The target is a bacterial LexA family transcriptional regulator.

Target sequence: MTVKSRGRRPENEITEPQRKTLNEIRLFLNERGFPPTIKELSAILGISHSSAHDQVSQLVRKGYMKREPRKARSLAITEKARDL

Starting nanobody, numbered sequentially along the chain: QVQLQESGGGLVQAGGSLRLSCAASGTTIRGRLMGWYRQAPGKERELVAGIDGDSSTYYADSVKGRFTISRDNAKNTVYLQMNSLKPEDTAVYYCAVDRGPAAVPRRSPFYWGQGTQVTVSS

Predicted structure:
Amino acid sequence: MTVKSRGRRPENEITEPQRKTLNEIRLFLNERGFPPTIKELSAILGISHSSAHDQVSQLVRKGYMKREPRKARSLAITEKARDL
Amino acid sequence: QVQLQESGGGLVQAGGSLRLSCAASGTTIRGRLMGWYRQAPGKERELVAGIDGDSSTYYADSVKGRFTISRDNAKNTVYLQMNSLKPEDTAVYYCAVDRGPAAVPRRSPFYWGQGTQVTVSS
Repeated sequence: MTVKSRGRRPENEITEPQRKTLNEIRLFLNERGFPPTIKELSAILGISHSSAHDQVSQLVRKGYMKREPRKARSLAITEKARDL
Repeated sequence: QVQLQESGGGLVQAGGSLRLSCAASGTTIRGRLMGWYRQAPGKERELVAGIDGDSSTYYADSVKGRFTISRDNAKNTVYLQMNSLKPEDTAVYYCAVDRGPAAVPRRSPFYWGQGTQVTVSS
């Protein structure tokens, strides 16, 4: 029997907002053939630009996405995200 | 209402060049994400090139270095310069304009043109 504490999340565990963000990026890629900008993503998610930036930054930090610095539309989904 | 008309397609020998044009009416292209897509017989439509409102570009790996997308906001037109054409570039080429960042998809994210045939012979 697994007893799960509701308070603490493992540091690398993806949050629900981060999962939604990843899924919208995946959908955008599938539909258009290139990744979204942060501005486009914030509009899709209905959140602020800074919130979208934070979500993407966490996905990159946690290894679910890669980004080339100072290159437009450089977001890529990594192998780690394939199981999500 | 919104109409996209492609032109400039045709038959060309391998190694040759073509310039496609896409004239928009019923909307301004200024500030909009636009793209060229292609569909070969029996294949899914695929991205060729995209350009955003800041004129930043994106290219499929298969065309990078050979094709150039550009825009002329005053003429409400987007272009695709295709150089060093190969038989595998044979397809119907479609112009697309994004409906807007907040209008991303419930159906298609794009308004689409009717397409123009490009045929590259050996």

All structures and binding effects here are computed rather than measured, and they may be mistaken.

Problem. The starting nanobody is the first working design. It has no reliable modelled placement on the target, so its contacts are unknown. What does L33→F + S56→D, in CDR1 and CDR2 respectively, do?

Solution. The pair is predicted to be neutral. A larger hydrophobic residue and an added negative charge leave the placement uncertain, and neither is kept.

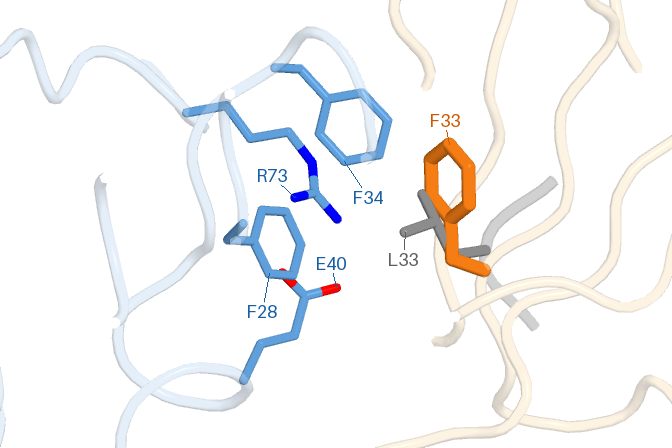
L33→F near target F28, F34, E40 and R73, with the old side chain gray, the new one orange and target residues blue. The close-ups each come from a single predicted structure, whose polar contacts are dashed; the text counts only contacts that most of the models share.

Problem. What about a positive charge at that CDR1 position, L33→K?

Solution. Computed binding goes down, and the placement stays unresolved. The position may prefer a nonpolar side chain.

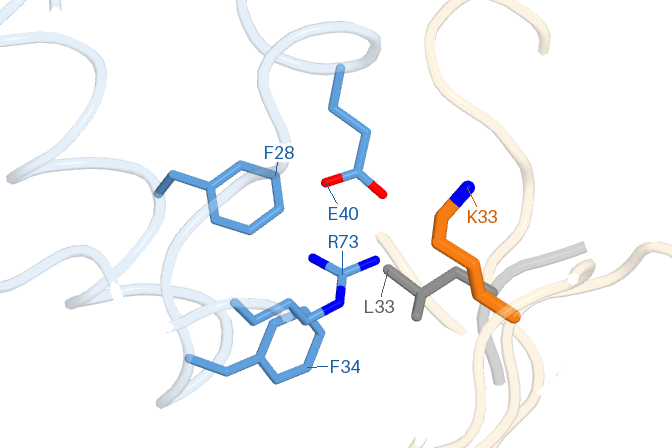
L33→K with target F28, F34, E40 and R73.

Problem. How does D52→T, which removes a charge from CDR2, fare?

Solution. It scores below the working design. The carboxylate may be useful, but there is no dependable structure to show why.

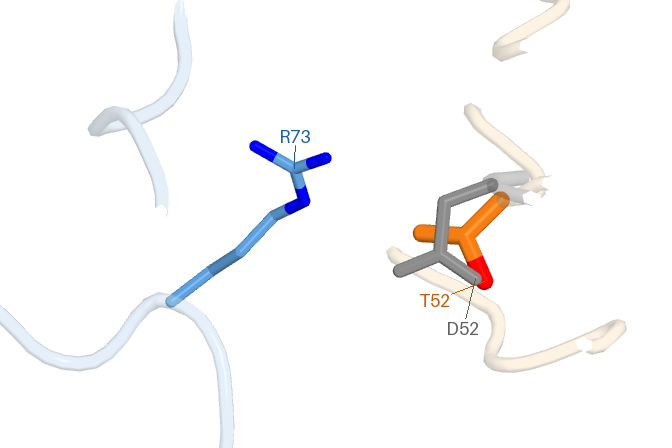
D52→T with target R73.

Problem. In CDR3, D98→E + P101→W lengthens an acid and replaces a rigid proline with a bulky aromatic. What follows?

Solution. Predicted affinity is lower. With the complex still undefined, neither mutation can be singled out.

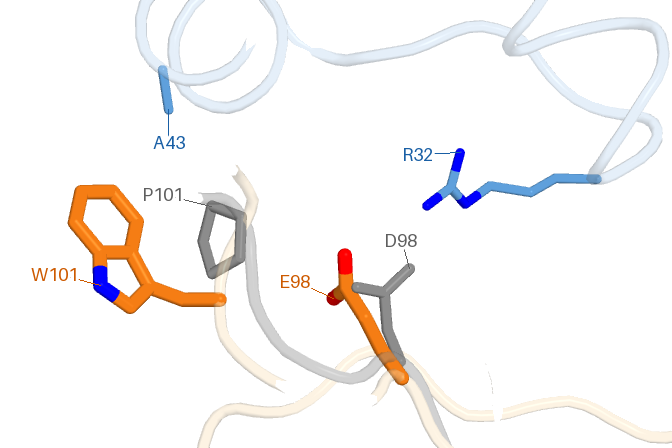
D98→E + P101→W with target R32 and A43.

Problem. What if hydrophobic residues in CDR1 and CDR3 become acids, L33→D + F110→E?

Solution. This is computed to be unfavorable, again without a settled placement. Losing nonpolar surface at either site could be responsible.

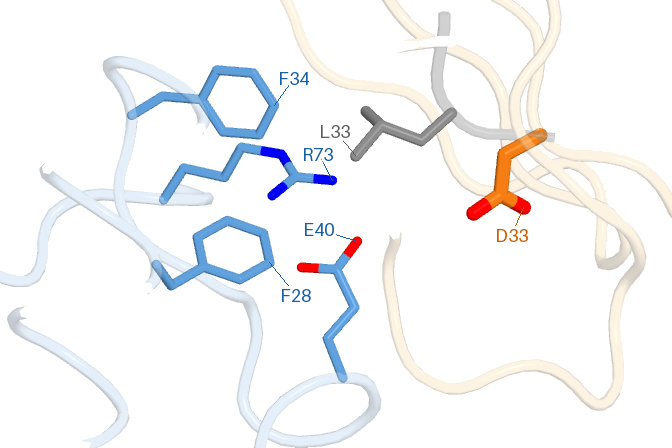
L33→D with target F28, F34, E40 and R73.

Problem. D98→N keeps the shape of this CDR3 residue but removes its charge. Does that matter?

Solution. The mutation is predicted to be deleterious. No contacts can be assigned, but so close a substitution suggests that the charge counts.

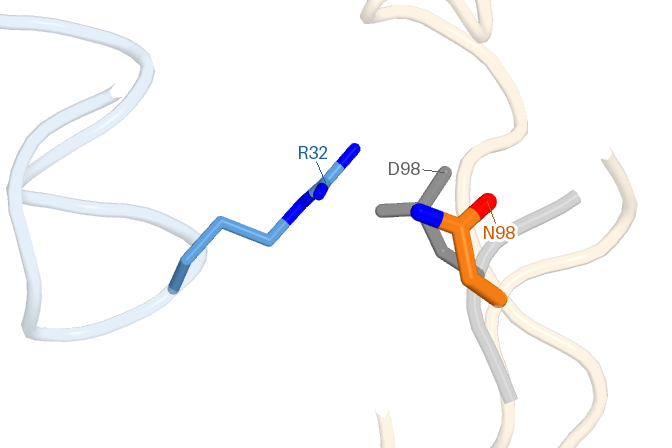
D98→N with target R32.

Problem. What does V104→F, an aromatic ring for a small branched residue in CDR3, do?

Solution. Computed binding goes up, and this becomes the working design. The nanobody now takes a defined position, yet F104 makes no consistent contact with the target. It may act indirectly, through the shape of the loop.

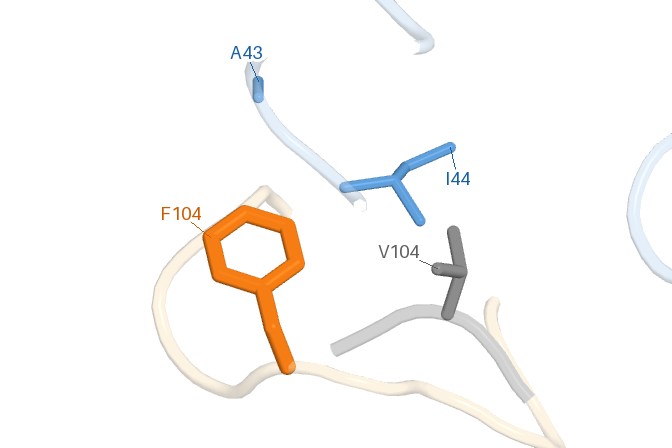
V104→F with target A43 and I44.

Problem. Binder Y58 in CDR2 lies against target F34 and R73, while P105 in CDR3 has no regular partner. What comes of Y58→R + P105→L?

Solution. The design scores below the working design, and its placement becomes uncertain. Arginine may be repelled by target R73, though the leucine could also contribute.

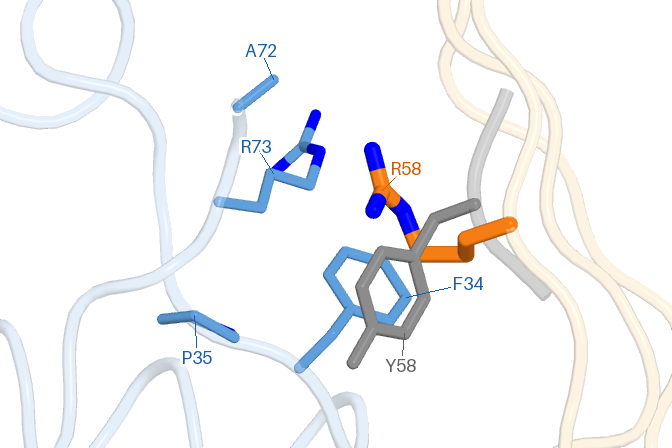
Y58→R with target F34, P35, A72 and R73.

Problem. Binder D98 forms a salt bridge with target R32, and P105 remains unengaged. What about D98→Y + P105→F?

Solution. Predicted affinity is much lower, and no reliable complex remains. Tyrosine cannot form the salt bridge, a likely cost given the earlier D98→N result, although the effect of F105 is not separated.

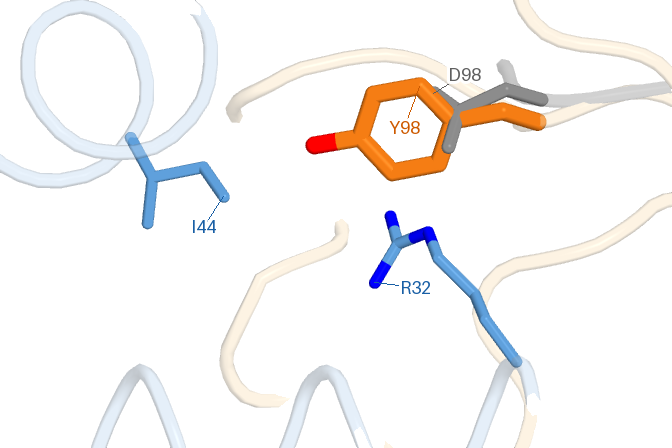
D98→Y with target R32 and I44.

Problem. Binder L33 rests on target F28 and F34, and P109 in CDR3 on E31 and R32. Is there room for L33→F + P109→Y?

Solution. The pair is computed to be unfavorable, and the defined placement is lost. Either ring might crowd the interface. L33→F was earlier part of a neutral pair, which points tentatively to position 109.

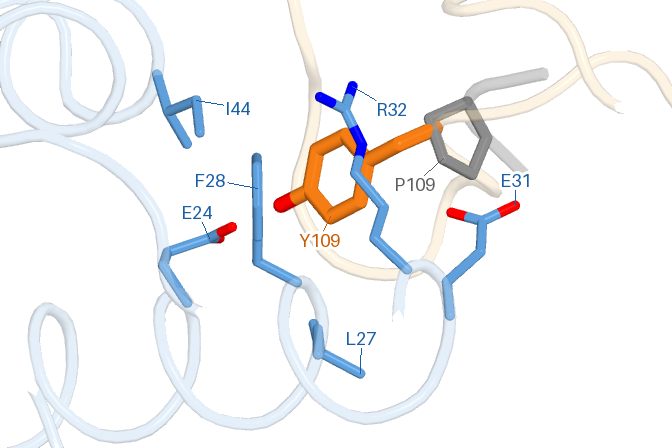
P109→Y with target E24, L27, F28, E31, R32 and I44.

Problem. Binder Y58 sits on target F34 and R73, and R107 in CDR3 only grazes E31. How does Y58→I + R107→F do?

Solution. Computed binding goes down sharply, leaving the placement in doubt. Isoleucine may be a poor substitute for a flat ring, but losing the arginine could matter too.

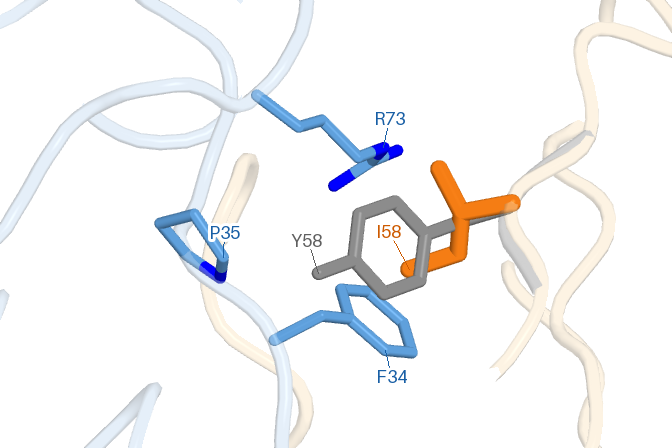
Y58→I with target F34, P35 and R73.

Problem. Neither A102 nor P105 in CDR3 touches the target consistently. What does A102→I + P105→S do?

Solution. It scores far above the working design and replaces it. I102 packs against target F28, E40 and I44. S105 makes a backbone hydrogen bond with R32, and binder S108 gains one with E31. Isoleucine plausibly covers a nonpolar patch while removing the proline lets the loop settle, but their shares are unknown.

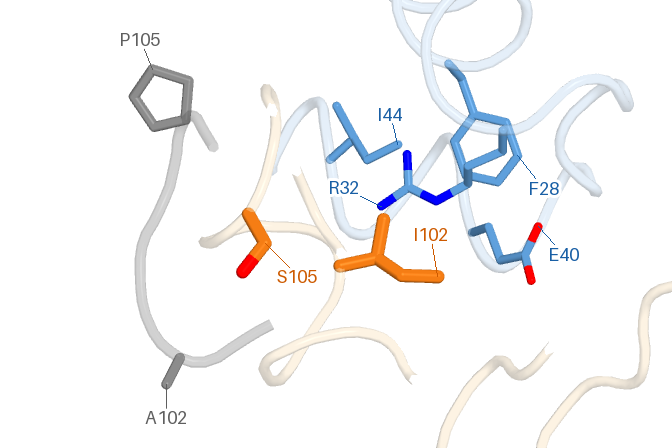
A102→I + P105→S with target F28, R32, E40 and I44.

Problem. Binder D52 forms a salt bridge with target R73 but also lies near the like-charged E40. What is the net effect of D52→Y?

Solution. The mutation is predicted to be strongly deleterious, with no trustworthy placement. Threonine also fared poorly here, so the attraction to R73 probably outweighs the repulsion from E40.

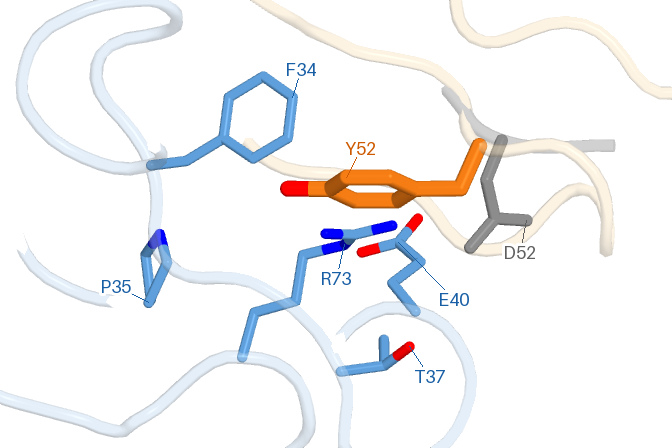
D52→Y with target F34, P35, T37, E40 and R73.

Problem. Binder Y58 now contacts target F34, P35 and R73, while I102 contacts F28, E40 and I44. What happens with Y58→F + I102→A?

Solution. Computed binding is about unchanged, and the working design stays. F58 keeps F34 and R73, A102 has no lasting contact, and the S105 bond to R32 disappears. Either the isoleucine matters less than its contacts suggest, or phenylalanine offsets its loss.

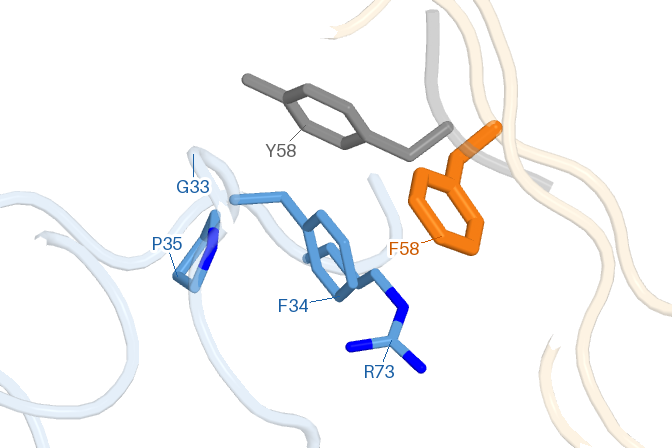
Y58→F with target G33, F34, P35 and R73.

Problem. What does Y58→S alone do to a residue that lies on target F34, P35 and R73?

Solution. Predicted affinity is far lower, and the complex is no longer well defined. Serine retains a hydroxyl but no ring, so the ring is probably what suits F34 and the flat charged group of R73.

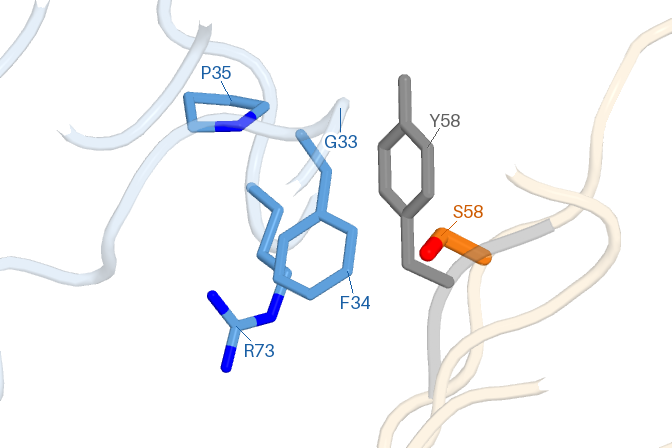
Y58→S with target G33, F34, P35 and R73.

Problem. Binder P109 sits against target E31 and R32. How does P109→L fare?

Solution. It scores far below the working design. L109 has no stable contact, I102 loses E40, and the backbone hydrogen bonds of S105 and S108 vanish. Such widespread losses suggest that proline holds CDR3 in shape.

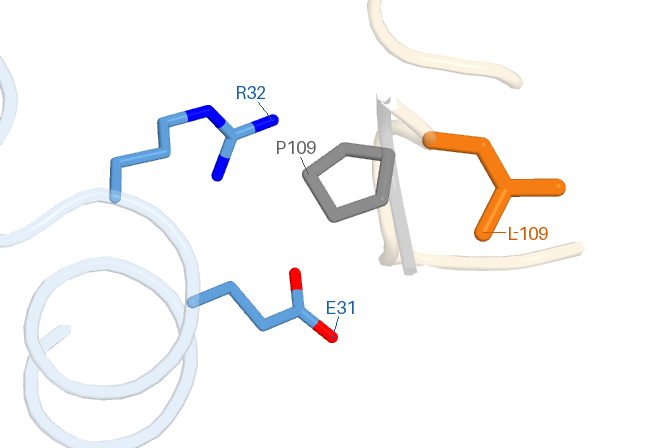
P109→L with target E31 and R32.

Problem. Binder Y58 touches target F34, P35 and R73, while G100 in CDR3 has no steady partner. What does Y58→F + G100→T do?

Solution. The pair is predicted to be beneficial and is carried forward. F58 packs on F34 and R73, and T100 stays unengaged, so the contacts do not explain the gain. Threonine might stiffen the loop, but neither mutation was tested alone.

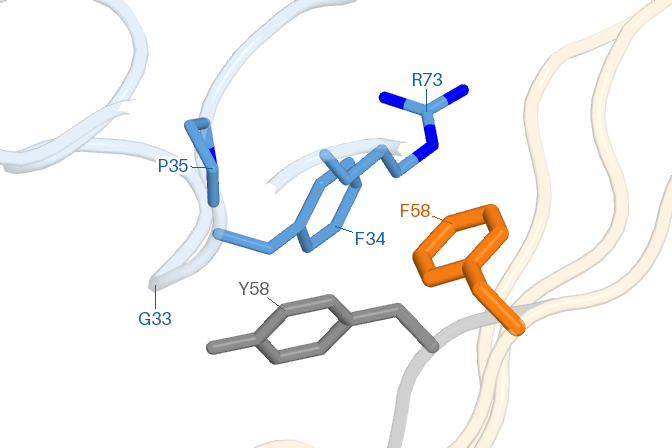
Y58→F with target G33, F34, P35 and R73.

This last design is the best overall. It carries Y58→F + G100→T + A102→I + V104→F + P105→S, with a confidently modelled interface and predicted affinity far higher than at the start.

Final sequence: QVQLQESGGGLVQAGGSLRLSCAASGTTIRGRLMGWYRQAPGKERELVAGIDGDSSTFYADSVKGRFTISRDNAKNTVYLQMNSLKPEDTAVYYCAVDRTPIAFSRRSPFYWGQGTQVTVSS

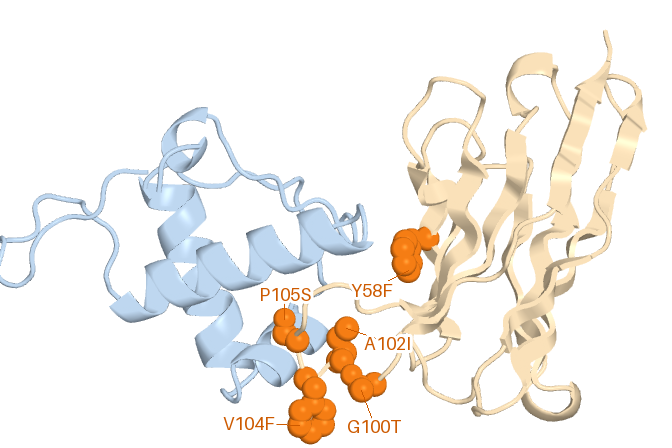
The whole final complex, with the target pale blue, the binder pale orange and side chains that differ from the start as orange spheres.

The predictions favor a binder that grips the target's helical E31 and R32 and the loop residues F34 and R73. R32 calls for aspartate at binder position 98, with Y37, P109 and F110 packed around it and Y37 hydrogen bonded to its backbone. R73 calls for aspartate at 52 and an aromatic ring at 58, which also covers F34. Binder L33 supplies nonpolar packing on target F28 and F34, and L47 on F34. Binder D54 pairs with target K39, though that pair was never tested.

In CDR3, the predictions favor phenylalanine at 104, proline at 109, and isoleucine at 102 together with serine at 105. In the final model, I102 lies on target E40 and I44, S105 hydrogen bonds to E24, R107 rests on L27, and S108 keeps its backbone bond with E31. The changes to avoid, by these predictions, are replacing the aspartates at 52 and 98, putting a charge at 33, removing the ring at 58 and giving up the proline at 109.